Client: The target is a DUF1858 domain-containing protein from Eubacteriales.

Target sequence: MIVLNEKVIDFNKTIYELCSSDQSISRILAEIGFTDILKLGMINTVGRFMTIPKGASLKKLDLNMVIQAFKEQGYVVIT

Starting nanobody sequence: QVQLQESGGGLVQPGGSLRLSCIASGRVSSILGTGWFRQVPGKERTFVSGILFSDGSTYYVNSVKGRFTISRDRAKNTVYLQMNSLKPEDTAVYYCAAFTLDDPKDYWGQGTQVTVSS

A model of the two together, with the target as the first chain:
Amino acid sequence: MIVLNEKVIDFNKTIYELCSSDQSISRILAEIGFTDILKLGMINTVGRFMTIPKGASLKKLDLNMVIQAFKEQGYVVIT
Amino acid sequence: QVQLQESGGGLVQPGGSLRLSCIASGRVSSILGTGWFRQVPGKERTFVSGILFSDGSTYYVNSVKGRFTISRDRAKNTVYLQMNSLKPEDTAVYYCAAFTLDDPKDYWGQGTQVTVSS
């Protein structure tokens, strides 16, 4: 039996919501350059009112590169 | 450094309203956003509401949606939490927190007590 396992990431959700539901998201964000937001306590504070697109803009990261990084990890990206 | 000062707490009956203020001083231009958190004795500090300064986006925990409104007065370096239709379960110490990216550290106020009791 083949189980179709599709990972979805909704960029309209907060970083807190995303990382709480899927621990792999925080690791991918760190590899992309979101390391400051992922420090101890910051996901549970600023992450509650930050989204990936807004964080990318603040860190001057290309959102298309961020989207591709998640796609390479097997995610379907909702914008 | 950033320093935060809360005010506006107090005792109010169920169904009442309070407006909390969080005044920031110091390196206020480095603040990316401000949030309100609350703590009941013996429990962890929990998120209530937040506002991002870049685009004015606001966020609320579900239990306060429709009752609480966060807003900002840029000229006064103040963030407000308007709390309407207050319930006994809103009783807590309310803290404001400011977040900066270039010094990725949360700055916290001293807390202000909100008590909702008949």

Consultant: All structures and binding effects here come from prediction, with none measured in a laboratory.

Client: True or false: the nanobody's I51L/F99H variant, numbered sequentially, binds less tightly than the starting design.

Consultant: True, it is predicted to bind far less tightly. I51 in CDR2 grazes target F49, while F99 in CDR3 rests against target V46. The variant has no reliable pose. Polar histidine may suit valine poorly, but the two mutations cannot be separated.

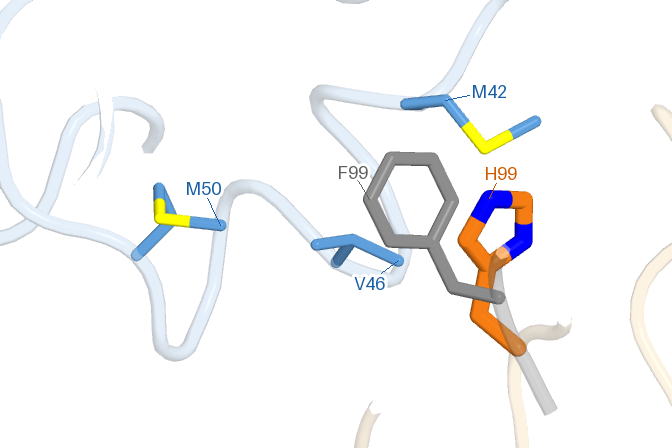
F99H near target M42, V46 and M50, with the old side chain gray, the new one orange and target residues blue. The close-ups each come from a single predicted structure, whose polar contacts are dashed; the text counts only contacts that most of the models share.

Client: What verdict would you give I51R/F99L?

Consultant: Unfavourable; predicted binding goes down, again without a dependable pose. Arginine brings charge to a hydrophobic position, and leucine removes the ring facing target V46. Either could be responsible.

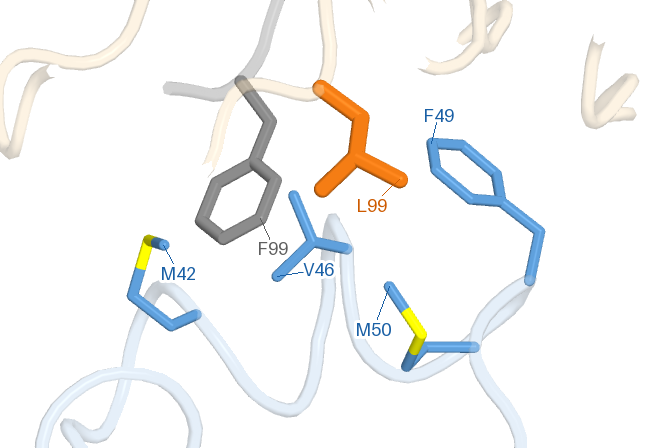
F99L near target M42, V46, F49 and M50.

Client: Might G50S be expected to bind more poorly?

Consultant: Yes, poorer binding is expected. G50 in CDR2 lies just within reach of target F49. Even a small side chain may crowd that ring, though the variant's placement is too uncertain to tell.

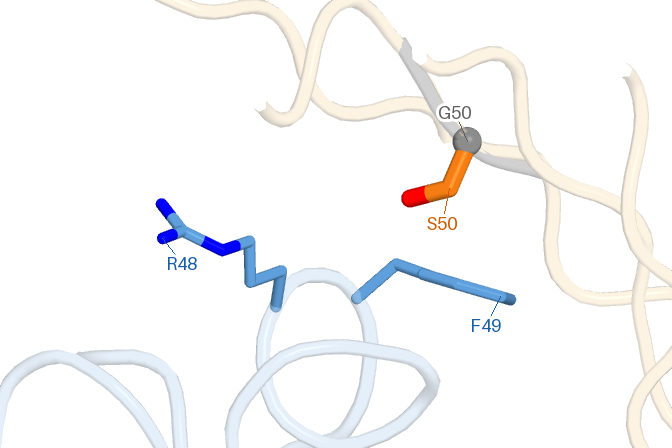
G50S overlaid on the earlier pose, near target R48 and F49.

Client: Does L101K bind more tightly than the working design?

Consultant: No, predicted binding is weaker. L101 in CDR3 brushes target D36, L58 and K59. Lysine could pair with the aspartate, but it would also bring charge near a leucine and another lysine. No trustworthy pose emerges to settle the cause.

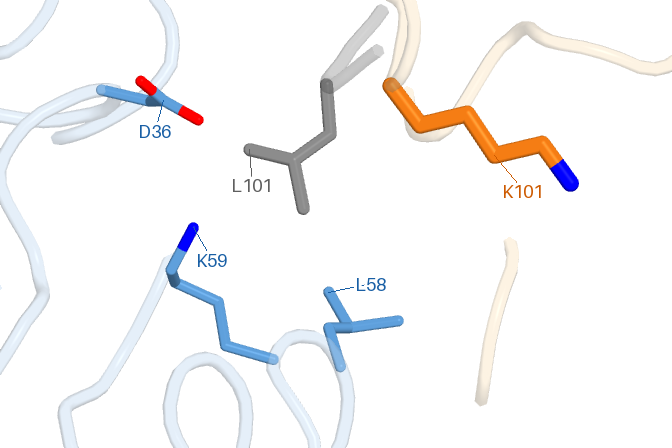
L101K overlaid on the earlier pose, near target D36, L58 and K59.

Client: I'm tempted to drop S57M. Would I miss a better binder?

Consultant: No, drop it; predicted binding declines. The nanobody's S57, in CDR2, hydrogen-bonds to target K54. Methionine is a poor substitute for that hydroxyl, which may matter, although the variant cannot be placed reliably.

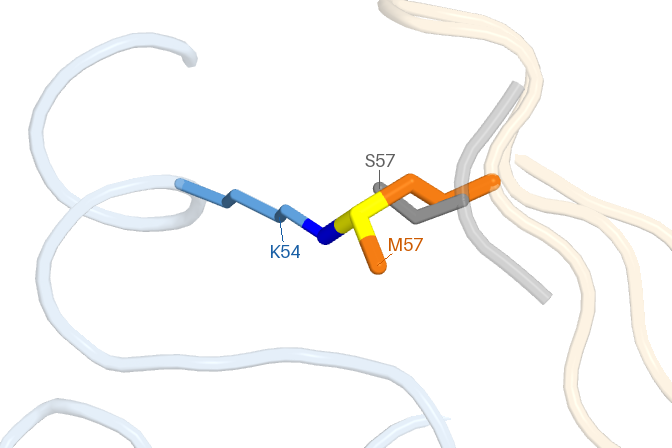
S57M near target K54.

Client: Is Y59V/K105M bad news for binding?

Consultant: Yes, the prediction is weaker binding and an uncertain pose. Y59 in CDR2 lies against target T14 and F49 and hydrogen-bonds to K54, whereas K105 in CDR3 only skims target M42. Losing tyrosine's ring and hydroxyl seems the likelier cause, but neither mutation is tried alone.

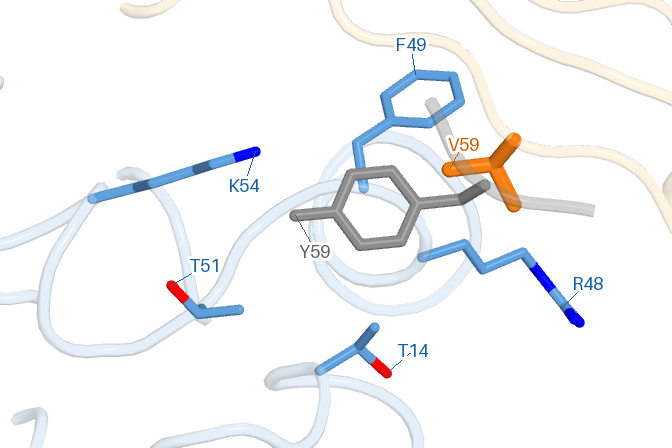
Y59V near target T14, R48, F49, T51 and K54.

Client: True or false: T34N/G35R binds less tightly than the working design.

Consultant: True, in the prediction. Both CDR1 residues sit at the edge of target F49. Arginine may be too bulky for a glycine's space, but with two mutations and no credible pose, that remains a guess.

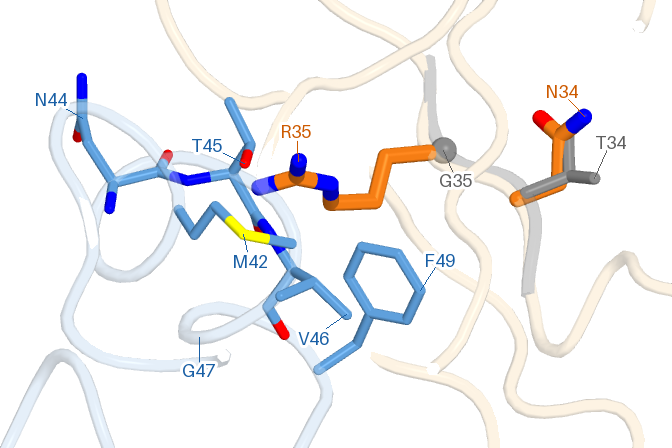
T34N/G35R overlaid on the earlier pose, near target residues including T45, V46 and F49.

Client: What is your verdict on S57E?

Consultant: Unfavourable; modelled binding falls. Glutamate could in principle turn the serine's hydrogen bond to target K54 into a salt bridge, yet no convincing pose appears. Both replacements here are longer than serine, so size may be the difficulty.

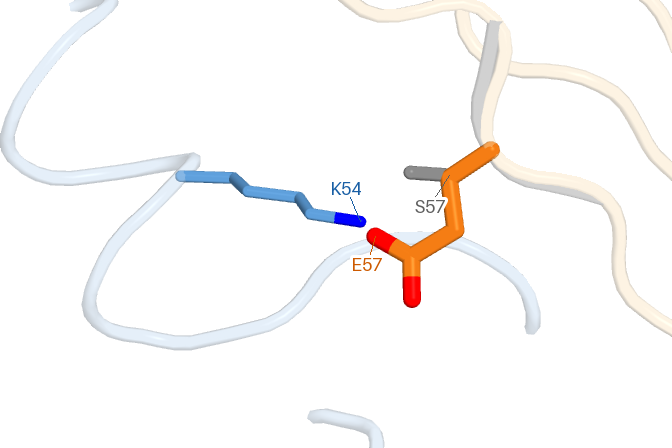
S57E overlaid on the earlier pose, near target K54.

Client: Might S54R bind more poorly?

Consultant: Yes, it is expected to. The nanobody's S54, in CDR2, lightly touches target L58, close to target K54. Repulsion between arginine and that lysine is plausible, though the variant has no settled pose.

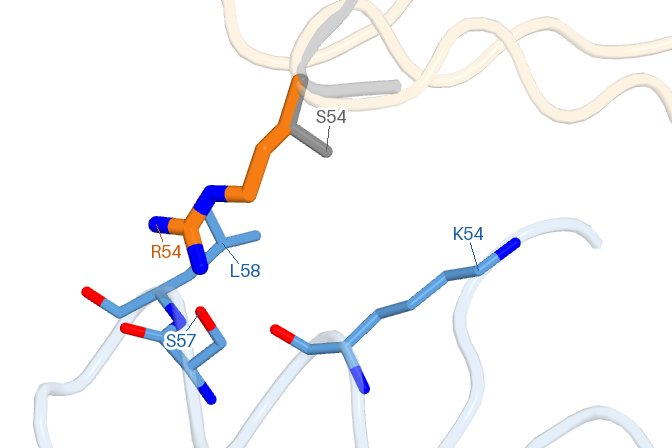
S54R overlaid on the earlier pose, near target K54, S57 and L58.

Client: Does G35P bind more tightly than the working design?

Consultant: No, computed binding is weaker, and the pose is unreliable. Proline restricts the backbone and adds bulk where glycine just reaches target F49. Together with the arginine variant, this suggests the position needs glycine's smallness or flexibility.

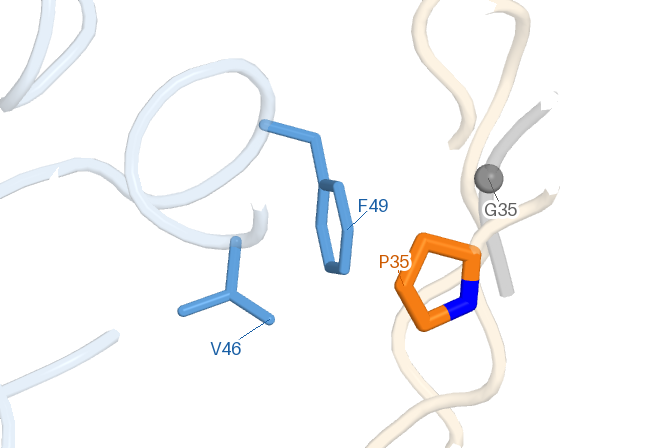
G35P near target V46 and F49.

Client: If I drop P104A/D106T, do I miss a better binder?

Consultant: Yes, keep it; it is predicted to bind better and becomes the working design. In CDR3, P104 rests on target D36, and alanine keeps that contact while adding K39. T106 both packs against and hydrogen-bonds to target T45, as the aspartate does. A freer backbone or the loss of a negative charge could help, but the credit belongs to the pair.

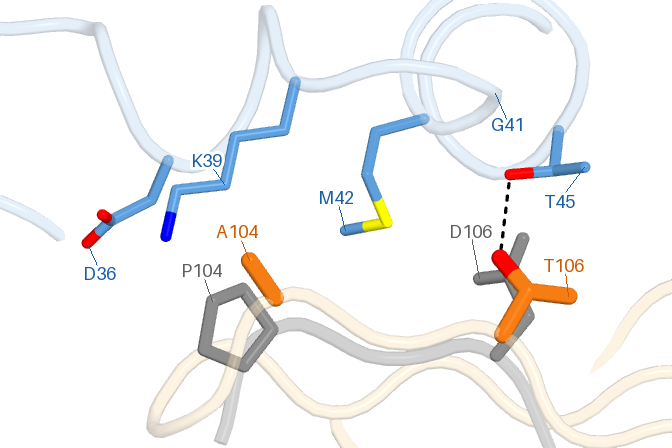
P104A/D106T near target D36, K39, G41, M42 and T45.

Client: Is L52Y bad news for binding?

Consultant: Yes, predicted binding weakens. L52 in CDR2 sits against target F49 and M50. Tyrosine keeps M50 and reaches K54 but loses F49, while the nanobody's L32 and L101 pick up target L58. Those additions apparently fail to compensate, and the hydroxyl may fit poorly among nonpolar side chains.

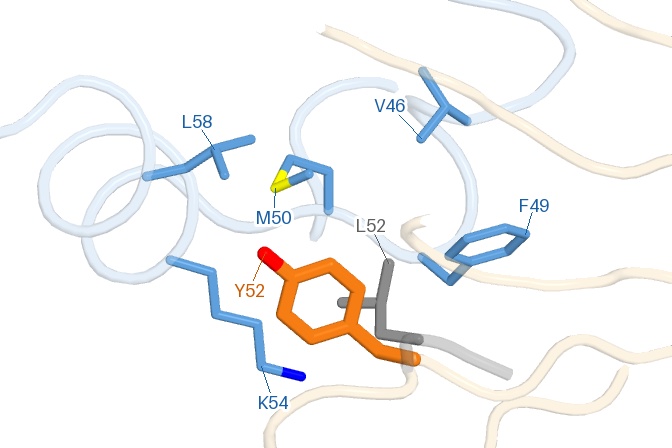
L52Y near target V46, F49, M50, K54 and L58.

Client: True or false: T34I binds less tightly than the working design.

Consultant: False; predicted binding is roughly equal, so T34 stays. Threonine and isoleucine both make only glancing contact with target F49, so the extra hydrophobicity seems to have little to act on.

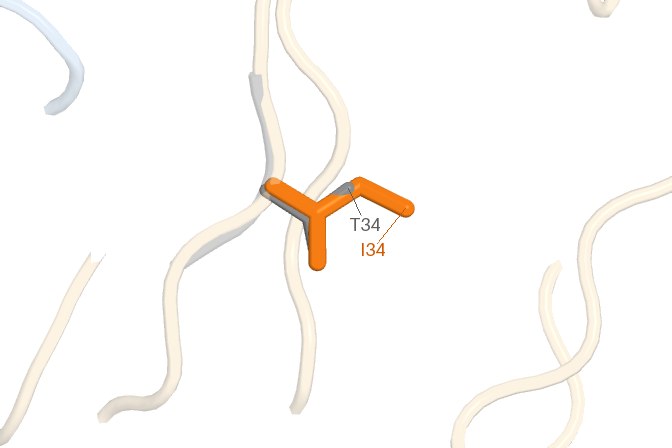
T34I, with no target residue close enough to be drawn.

Client: What verdict would you give L52F?

Consultant: Favourable; predicted binding goes up, and it joins the working design. Phenylalanine retains leucine's contacts with target F49 and M50 and adds V46, K54 and L58. Elsewhere, the nanobody's T106 gains a hydrogen bond to the backbone of target G41, while its Y59 leaves target T14. Tyrosine differs only by a hydroxyl, so this pocket appears to want a large, wholly nonpolar ring.

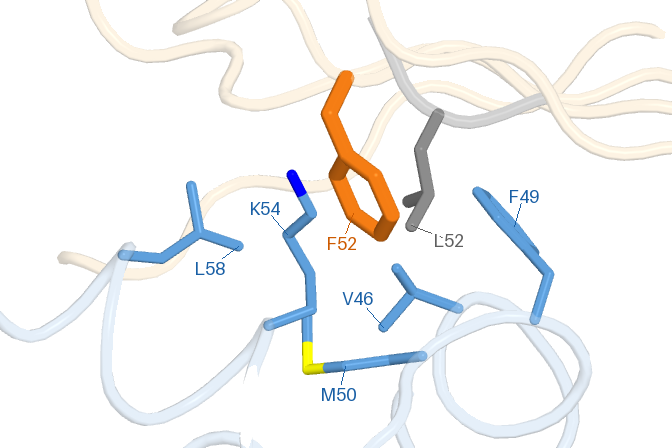
L52F near target V46, F49, M50, K54 and L58.

Client: Might F99V/K105Y be expected to bind more poorly?

Consultant: Yes, much poorer binding is expected. In the working design, F99 spans target T45, V46 and F49; valine loses T45. Tyrosine at 105, like lysine, hardly meets target M42. The nanobody's F47, F52 and L101 also lose target F49, V46 and D36 respectively, although its Y59 regains target T14 and the hydrogen bond to K54.

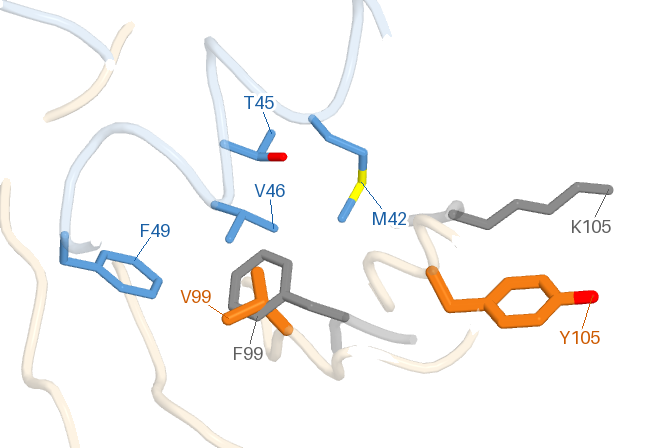
F99V/K105Y near target M42, T45, V46 and F49.

Client: Does F99V alone bind more tightly than the working design?

Consultant: No, predicted binding is far weaker, so this mutation suffices for a large loss. Valine touches target M42 and V46 but gives up T45 and F49. The nanobody's F52, L101 and A104 lose target V46, I37 and D36 respectively, and added contacts from its L32 and Y59 do not rescue it. The phenyl ring probably both fills this space and steadies its neighbours.

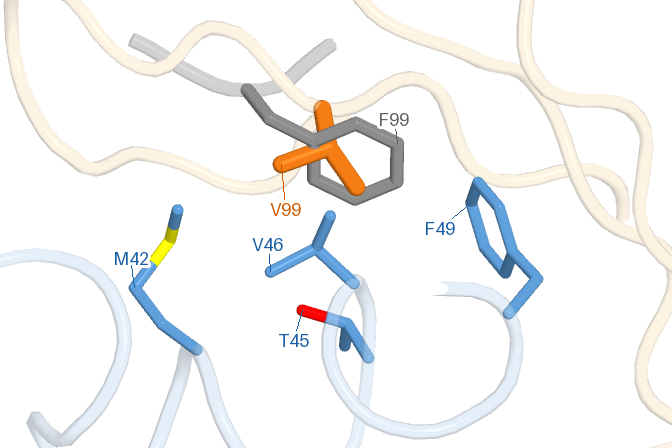
F99V near target M42, T45, V46 and F49.

Client: I'm tempted to drop S54D. Would that mean missing a better binder?

Consultant: Yes, keep it; predicted binding improves, and it enters the working design. Where serine only grazes target L58, aspartate packs against it and forms a salt bridge with target K54. Since arginine here is predicted to weaken binding, complementary charge is the likely explanation.

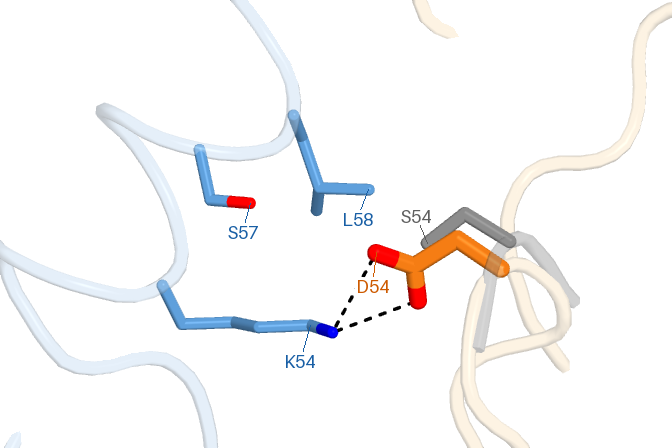
S54D near target K54, S57 and L58.

Client: Which design comes out best overall?

Consultant: The one carrying L52F/S54D/P104A/D106T. It is predicted to bind far better than the starting design, with a confidently modelled interface.

Final sequence: QVQLQESGGGLVQPGGSLRLSCIASGRVSSILGTGWFRQVPGKERTFVSGIFFDDGSTYYVNSVKGRFTISRDRAKNTVYLQMNSLKPEDTAVYYCAAFTLDDAKTYWGQGTQVTVSS

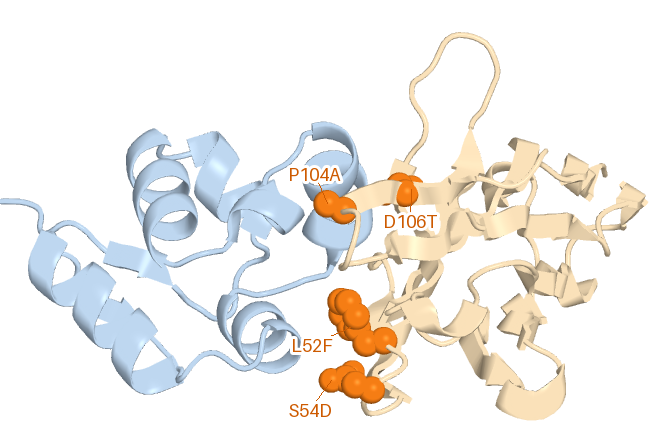
The final complex, with the target pale blue, the nanobody pale orange and side chains that differ from the start as orange spheres.

Client: What does this target want from a binder?

Consultant: The predictions favor nonpolar rings against its largely helical patch of V46, F49, M50 and L58, supplied by the nanobody's F52 and F99. Nanobody F47 and Y59 also cover target F49, while framework F37 and W108 rest on target T45.

Beside that patch, they favor short acidic side chains at nanobody positions 54 and 55, both pairing with target K54. In CDR3, they favor leucine at 101 against target D36 and I37, and the combination of A104, against target D36 and K39, with T106, which hydrogen-bonds to target G41 and T45.

On the nanobody, they argue against shrinking F99, adding a hydroxyl at 52, placing positive charge at 54 or 101, lengthening S57, or replacing the glycines at 35 and 50 beside the target's F49.